Side-chain replacements in a minibinder for a PaaI family thioesterase

Target, a PaaI family thioesterase from Haloarculaceae: MTDEPPPERNISDDQYGSNTGFNPSGDNPLEQLREHAAEHPLIDEMGITFESFEDGTLRASIPHNDQWSNPGMEGALHGGMVVAYLDTVMGFTIMASVADQPLTSGPTINLNTNFLSPANDALFATGEIVRTGASSAVVDGTLENADTGEAVATAQGVWRVYTDD

Starting minibinder, 86 residues: GKMELKEIEVKPIGEDRLLVILILKDENGKEHKLSIFAQYDEDNVDKFEILNKKIWNKLTEDSKEKVIEAMKEKVKIFLKEERRRQ

Structure prediction before any mutation:
Amino acid sequence: MTDEPPPERNISDDQYGSNTGFNPSGDNPLEQLREHAAEHPLIDEMGITFESFEDGTLRASIPHNDQWSNPGMEGALHGGMVVAYLDTVMGFTIMASVADQPLTSGPTINLNTNFLSPANDALFATGEIVRTGASSAVVDGTLENADTGEAVATAQGVWRVYTDD
Amino acid sequence: GKMELKEIEVKPIGEDRLLVILILKDENGKEHKLSIFAQYDEDNVDKFEILNKKIWNKLTEDSKEKVIEAMKEKVKIFLKEERRRQ
Repeated sequence: MTDEPPPERNISDDQYGSNTGFNPSGDNPLEQLREHAAEHPLIDEMGITFESFEDGTLRASIPHNDQWSNPGMEGALHGGMVVAYLDTVMGFTIMASVADQPLTSGPTINLNTNFLSPANDALFATGEIVRTGASSAVVDGTLENADTGEAVATAQGVWRVYTDD
Repeated sequence: GKMELKEIEVKPIGEDRLLVILILKDENGKEHKLSIFAQYDEDNVDKFEILNKKIWNKLTEDSKEKVIEAMKEKVKIFLKEERRRQ
């Protein structure tokens, strides 16, 4: 068993665990995801509305946010914010998917993003579980223009998963 | 400029939420899309969120009121139709 370095002393488990260790109940995982997001300052600011969770797929809607747009690109979101939206929605997909299992979602291990068109309108986001193992989960993500249905970005990533005792 | 409402489309997006797409025509005849996320209770819009703030901010207050009234009425019709089909 490899020893992990201790976490930074000034970072509480609640703060780090809320991003990666929150495990909503199986009764109403969508409502608990909404509450979890509202308590996280960055995620709350991002303005994500979680619309449905069915069959391992989380669907969300995102209004366009001019404050994170590139100047001179017709209001397209900064690419880093596109990635942040995907990371958030895909991570929440894991949280919802393990709600009724002896598993707890953990942090992002990797995230590969393809930028397909400018994010200059409101977006629909989708996170879809590809597989969940004892130590990790694979999730597909998409962003599409909410008005036209055009693909804005796609992603696949891996999240750490912990088995509850 | 004034913008006139031409068309409204309603699409389900979640448990109690809809995407409402409105087509507005400006004084030059150019069409613009205005999109709204609407949350409803029974047959009535409870809350809504404007998605295309650039277009919304160009509307007069009178036009904004007309858009919201039209959206609410179309949603009510849509939801009654959906209930009858089920």

The target site comprises strand residues T49, E51, S61, I62 and F124, and loop residues P63, H64, N120, D121, A122, A146, D147 and T148. All structures here are model-generated, and the binding effects are predicted from them, not measured. Each variant is compared with the parent, the best design so far, and succeeds it only by ranking better. Replacements are always in the binder.

Problem. The starting design has no reliable pose, so the contacts of its F37, in strand 3, are unknown. What does F37N do?

Solution. It ranks worse. The pose remains uncertain, so contacts offer no explanation.

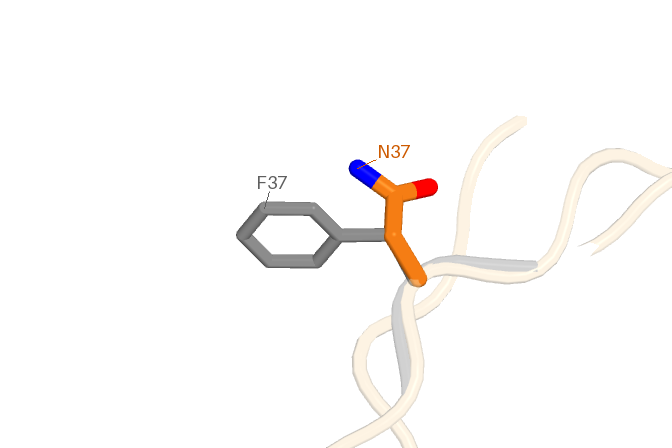
F37N, with the old binder overlaid on the new pose and no target residue near enough to draw; close-ups show old side chains gray, new ones orange and target residues blue. Each close-up shows one of several predicted models, with close polar atoms joined by dashes; the text follows the consensus of the predictions, so the two can differ.

Problem. Binder L19, in strand 2, also has no established partners. How does L19F fare?

Solution. The modelled interface improves, and this variant becomes the parent. A definite pose emerges, with F19 against target F124, A146 and D147. The broad ring probably fills this partly nonpolar patch better than leucine.

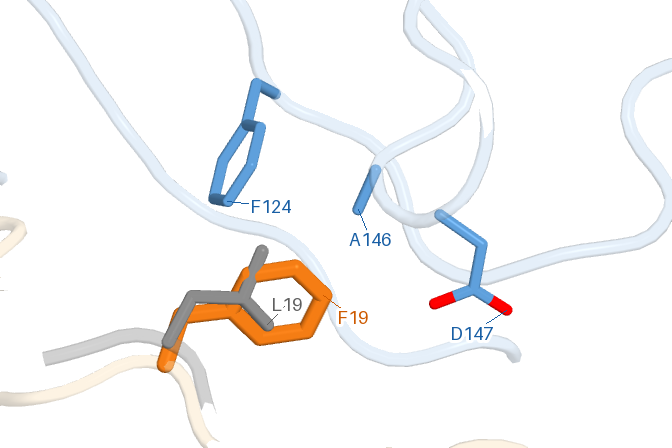
L19F with target F124, A146 and D147.

Problem. Binder E49, in strand 4, rests on target P63. What follows from E49R?

Solution. The variant ranks far worse and cannot be placed reliably. A longer, oppositely charged side chain may fit poorly here, though a proline contact alone does not explain the charge preference.

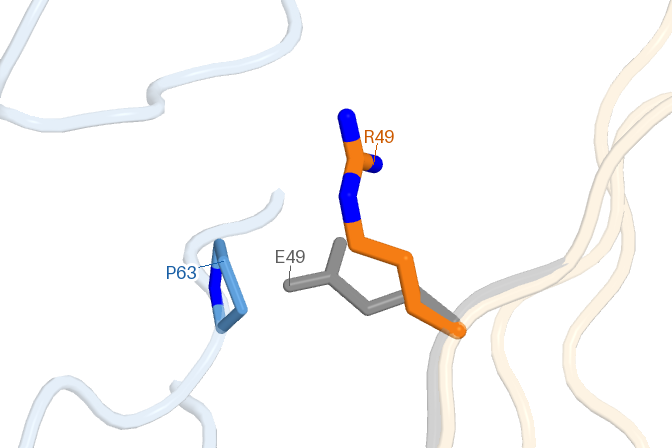
E49R overlaid on the parent's pose, with target P63.

Problem. Binder loop residue N52 just grazes target D121. What is the effect of N52Y?

Solution. By the model, it is less likely to bind, and its pose is uncertain. A bulky, uncharged ring may be a poor partner for this acidic loop.

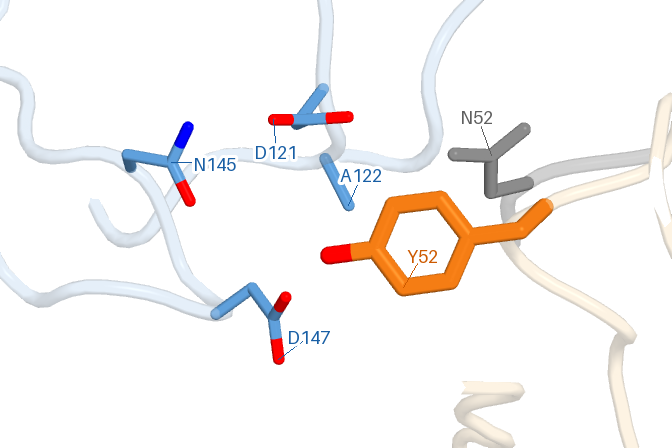
N52Y with target D121, A122, N145 and D147.

Problem. Binder R17, in strand 2, lies against target T49 and E51, forming a salt bridge with E51 and a hydrogen bond to S61. How does R17E compare?

Solution. A much weaker binder is expected, with no dependable pose. Glutamate cannot make the salt bridge and probably repels target E51.

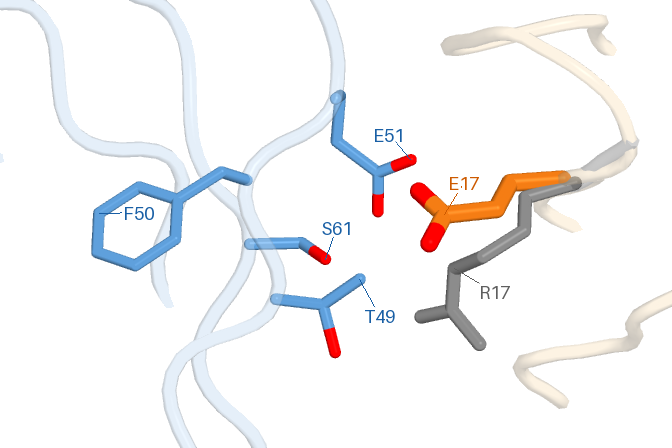
R17E overlaid on the parent's pose, with target T49, F50, E51 and S61.

Problem. R17W puts a large aromatic group in place of the arginine that touches target T49, E51 and S61. What happens?

Solution. The modelled interface deteriorates sharply, leaving no clear pose. Bulk apparently cannot substitute for arginine's charge and hydrogen bonding.

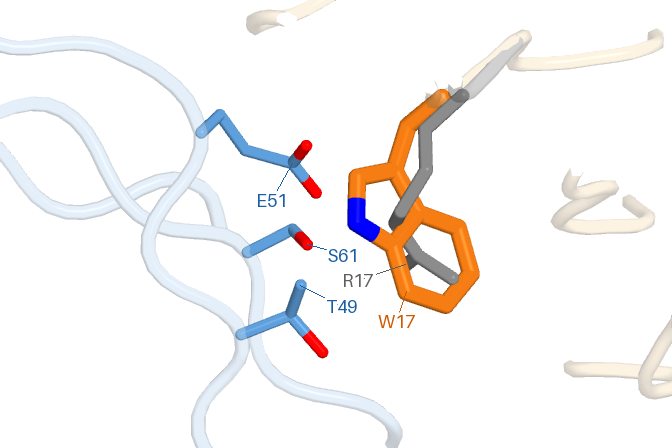
R17W overlaid on the parent's pose, with target T49, E51 and S61.

Problem. Binder G14, in strand 1, makes only glancing contact with target E51. What does G14L do?

Solution. It ranks far worse, and the pose becomes unreliable. So light a contact explains little; leucine may crowd the target or disturb a backbone shape that glycine permits.

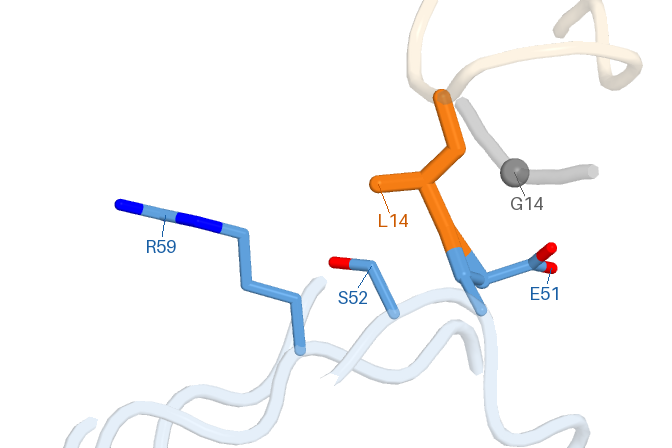
G14L with target E51, S52 and R59.

Problem. In the current parent, binder F37 sits against target S61, P63 and F124. How does F37H fare?

Solution. Binding is much less likely, by the model, and no firm pose remains. Histidine is aromatic, but probably too small and polar for this largely nonpolar surface.

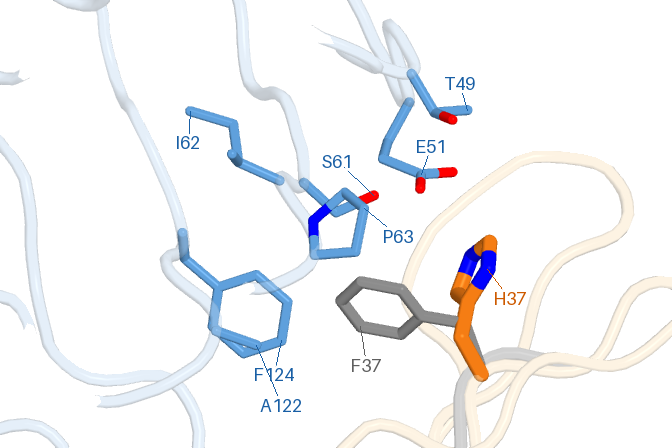
F37H overlaid on the parent's pose, with target T49, E51, S61, I62, P63, A122 and F124.

Problem. Binder F19 contacts target F124, A146 and the acidic D147. What comes of F19K?

Solution. This variant ranks far worse and has no settled placement. Any attraction to target D147 seems unable to make up for the lost ring packing.

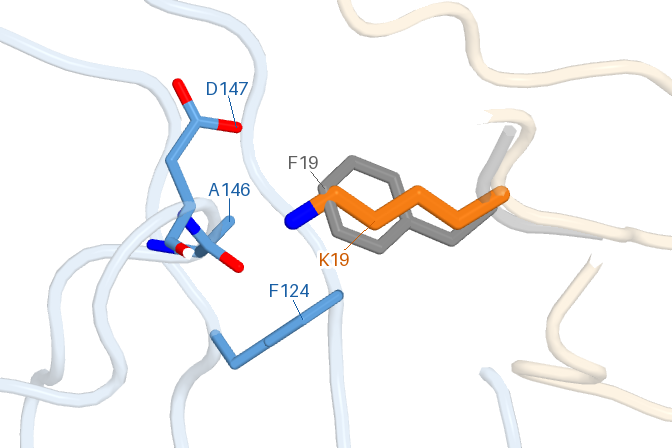
F19K overlaid on the parent's pose, with target F124, A146 and D147.

Problem. R17K keeps the positive charge of the residue that pairs with target E51 and contacts T49 and S61. How does it compare?

Solution. It is expected to be a far weaker binder, and the pose is doubtful. Charge alone seems insufficient: arginine's reach and flat guanidinium group, with its several hydrogen-bond donors, probably matter too.

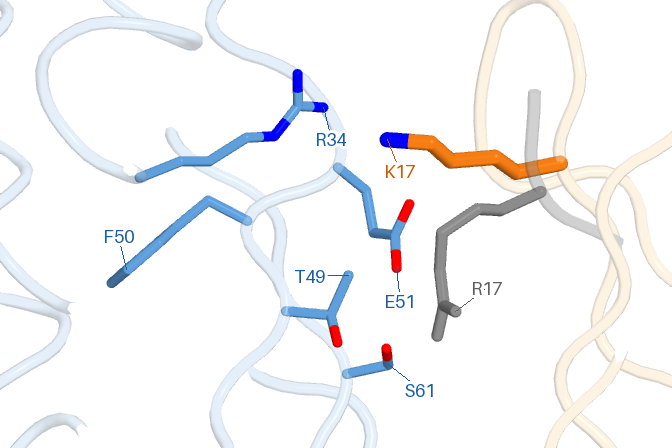
R17K with target R34, T49, F50, E51 and S61.

Problem. R17Y offers a ring and a hydroxyl where arginine meets target T49, E51 and S61. What is the result?

Solution. The ranking is far worse, with no trustworthy pose. Tyrosine can donate a hydrogen bond, but presumably cannot reproduce arginine's pairing with target E51.

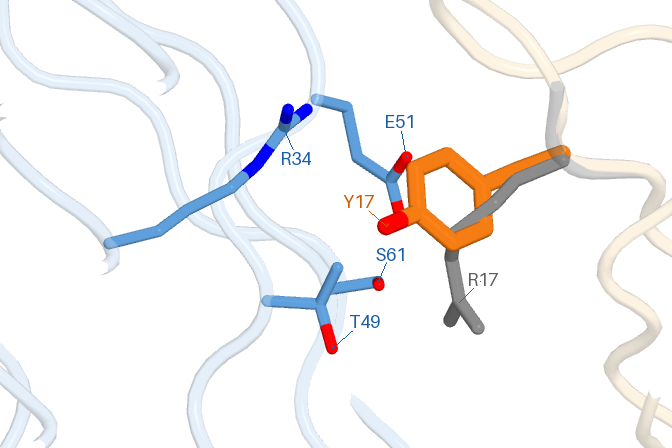
R17Y overlaid on the parent's pose, with target R34, T49, E51 and S61.

Problem. F19E swaps the ring lying on target F124, A146 and D147 for an acid. What follows?

Solution. The modelled interface deteriorates and the pose becomes uncertain. As with lysine, lost nonpolar packing is the likely cause. The drop is smaller than lysine's, which the contacts do not explain.

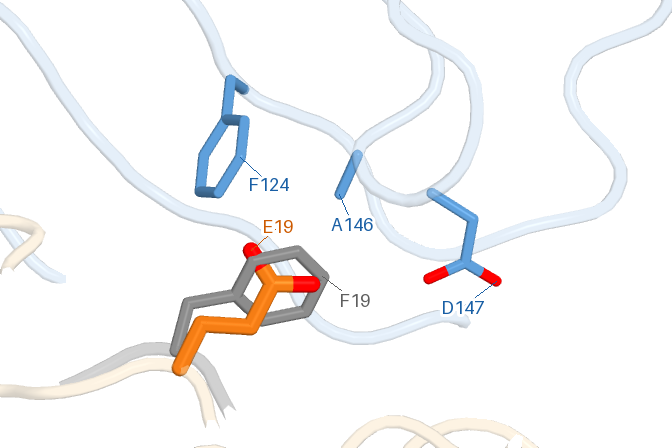
F19E overlaid on the parent's pose, with target F124, A146 and D147.

Problem. Binder N52 still only brushes target D121. What does N52K do?

Solution. By the model, this variant is far more likely to bind, and it becomes the parent. K52 forms salt bridges with target D121 and D147, suggesting that a long, positive side chain supplies what asparagine and tyrosine lack. Binder K33 also gains a hydrogen bond to the backbone of target D147, while binder F19 loses contact with that residue.

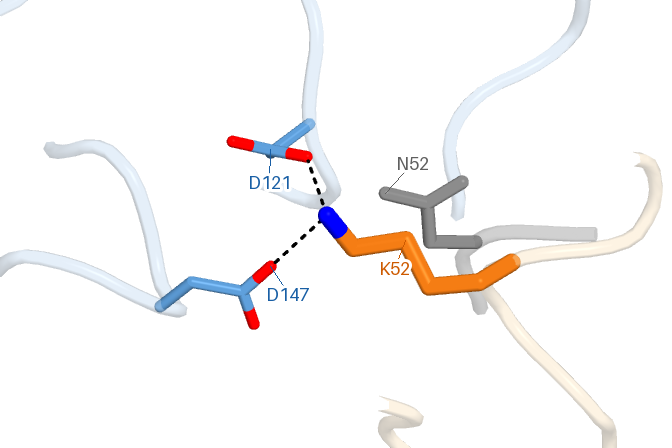
N52K with target D121 and D147.

Problem. Binder F37 now covers target S61, I62, P63, A122 and F124. How does F37L fare?

Solution. It ranks far worse and lacks a credible pose. Taken with asparagine and histidine, leucine suggests that the position needs both nonpolar character and a broad, flat ring.

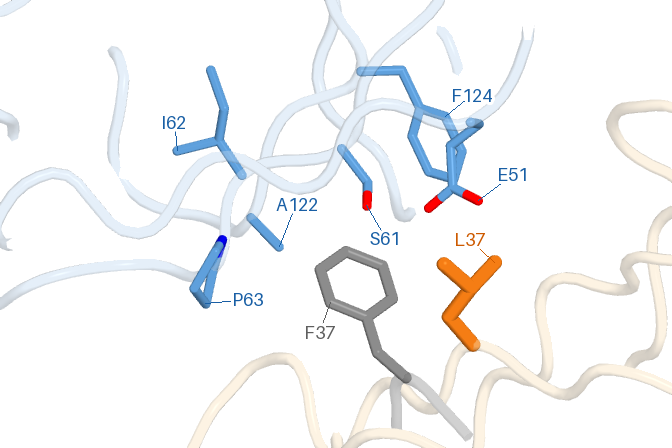
F37L with target E51, S61, I62, P63, A122 and F124.

Problem. Binder K33, in strand 3, leans on target D147 and hydrogen-bonds to its backbone. What is the effect of K33A?

Solution. A much weaker binder is expected, and its placement is unclear. Alanine probably cannot reach target D147, and it removes a positive charge beside an acidic loop.

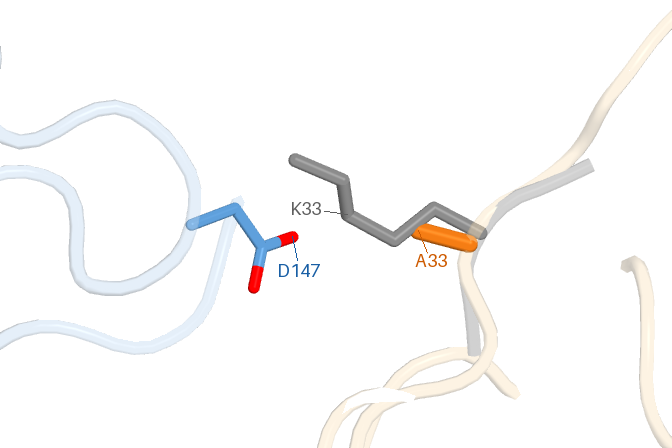
K33A overlaid on the parent's pose, with target D147.

Problem. Binder loop residue L51 presses against target P63 and A122. What happens with L51A?

Solution. The variant ranks better and is the new parent. A51 makes a backbone-to-backbone hydrogen bond with target H64, while binder K52 gains packing on H64 and a hydrogen bond to the backbone of target N120. The smaller side chain may let the loop settle closer. In exchange, binder R17 loses its hydrogen bond to target S61, F37 its contact with target F124, and K52 its salt bridge with target D147.

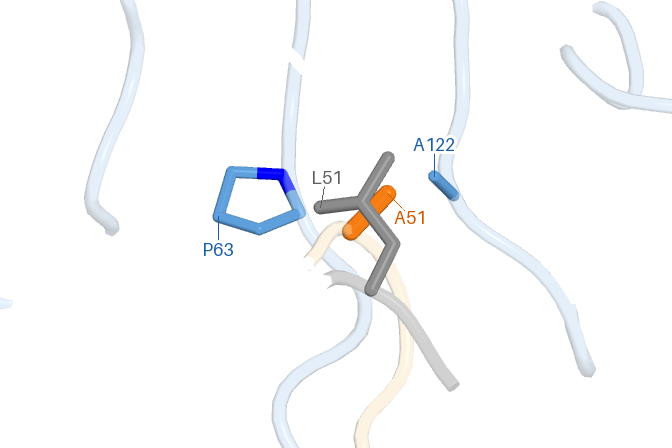
L51A with target P63 and A122.

Problem. Binder I21, in strand 2, touches target D147. How does I21L compare?

Solution. The ranking is essentially unchanged, so the parent keeps I21. Leucine makes the same contact, suggesting that the branching pattern matters little here.

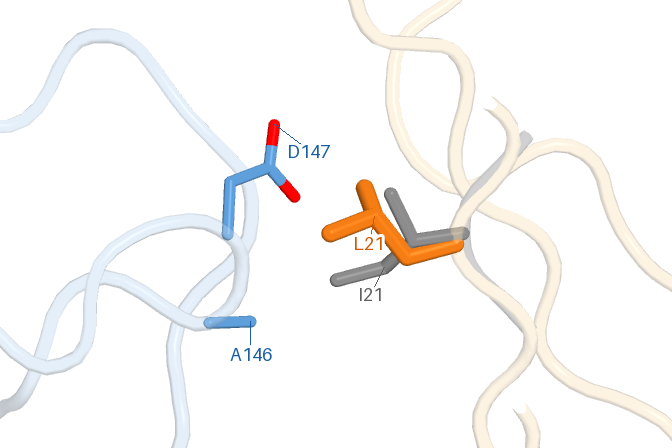
I21L with target A146 and D147.

Problem. Binder K52 lies along target H64 and D121, with a salt bridge to D121 and a hydrogen bond to the N120 backbone. What does K52T do?

Solution. The modelled interface deteriorates greatly. T52 only skims target H64, D121 and A122, probably because it lacks lysine's length and charge.

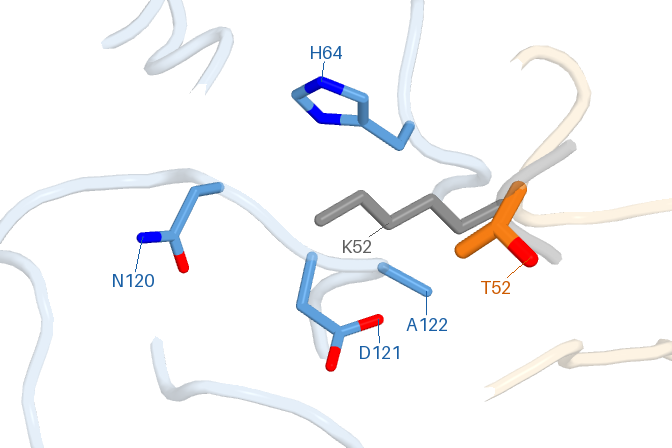
K52T with target H64, N120, D121 and A122.

The best design carries L19F/L51A/N52K. It ranks far better than the start and has a confidently predicted interface.

Final sequence: GKMELKEIEVKPIGEDRLFVILILKDENGKEHKLSIFAQYDEDNVDKFEIAKKKIWNKLTEDSKEKVIEAMKEKVKIFLKEERRRQ

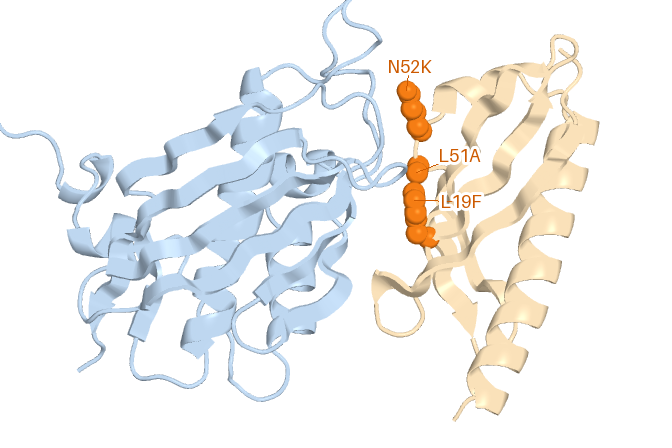
The final complex, with the target pale blue, the binder pale orange and the changed side chains as orange spheres.

Against this target, the predictions favor a nonpolar center flanked by positive side chains that meet the target's acids. The center needs phenylalanine at binder position 19, on target F124 and A146, and at position 37, on target S61, I62, P63 and A122. On the flanks, the predictions favor arginine specifically at 17 for target E51, lysine at 52 for target D121, and lysine at 33 beside target D147. Alanine at 51 appears to let the binder backbone meet target H64.

Glycine at 14 and glutamate at 49 are best retained, though each is compared with only one alternative, and position 21 accepts isoleucine or leucine. Binder I13, against target E51 and F124, and binder S35, hydrogen-bonded to target D147, also contribute contacts but are untested. The predictions discourage smaller or polar substitutes for either phenylalanine, even a lysine substitute for R17, bulk at 14, and uncharged residues at 33 or 52.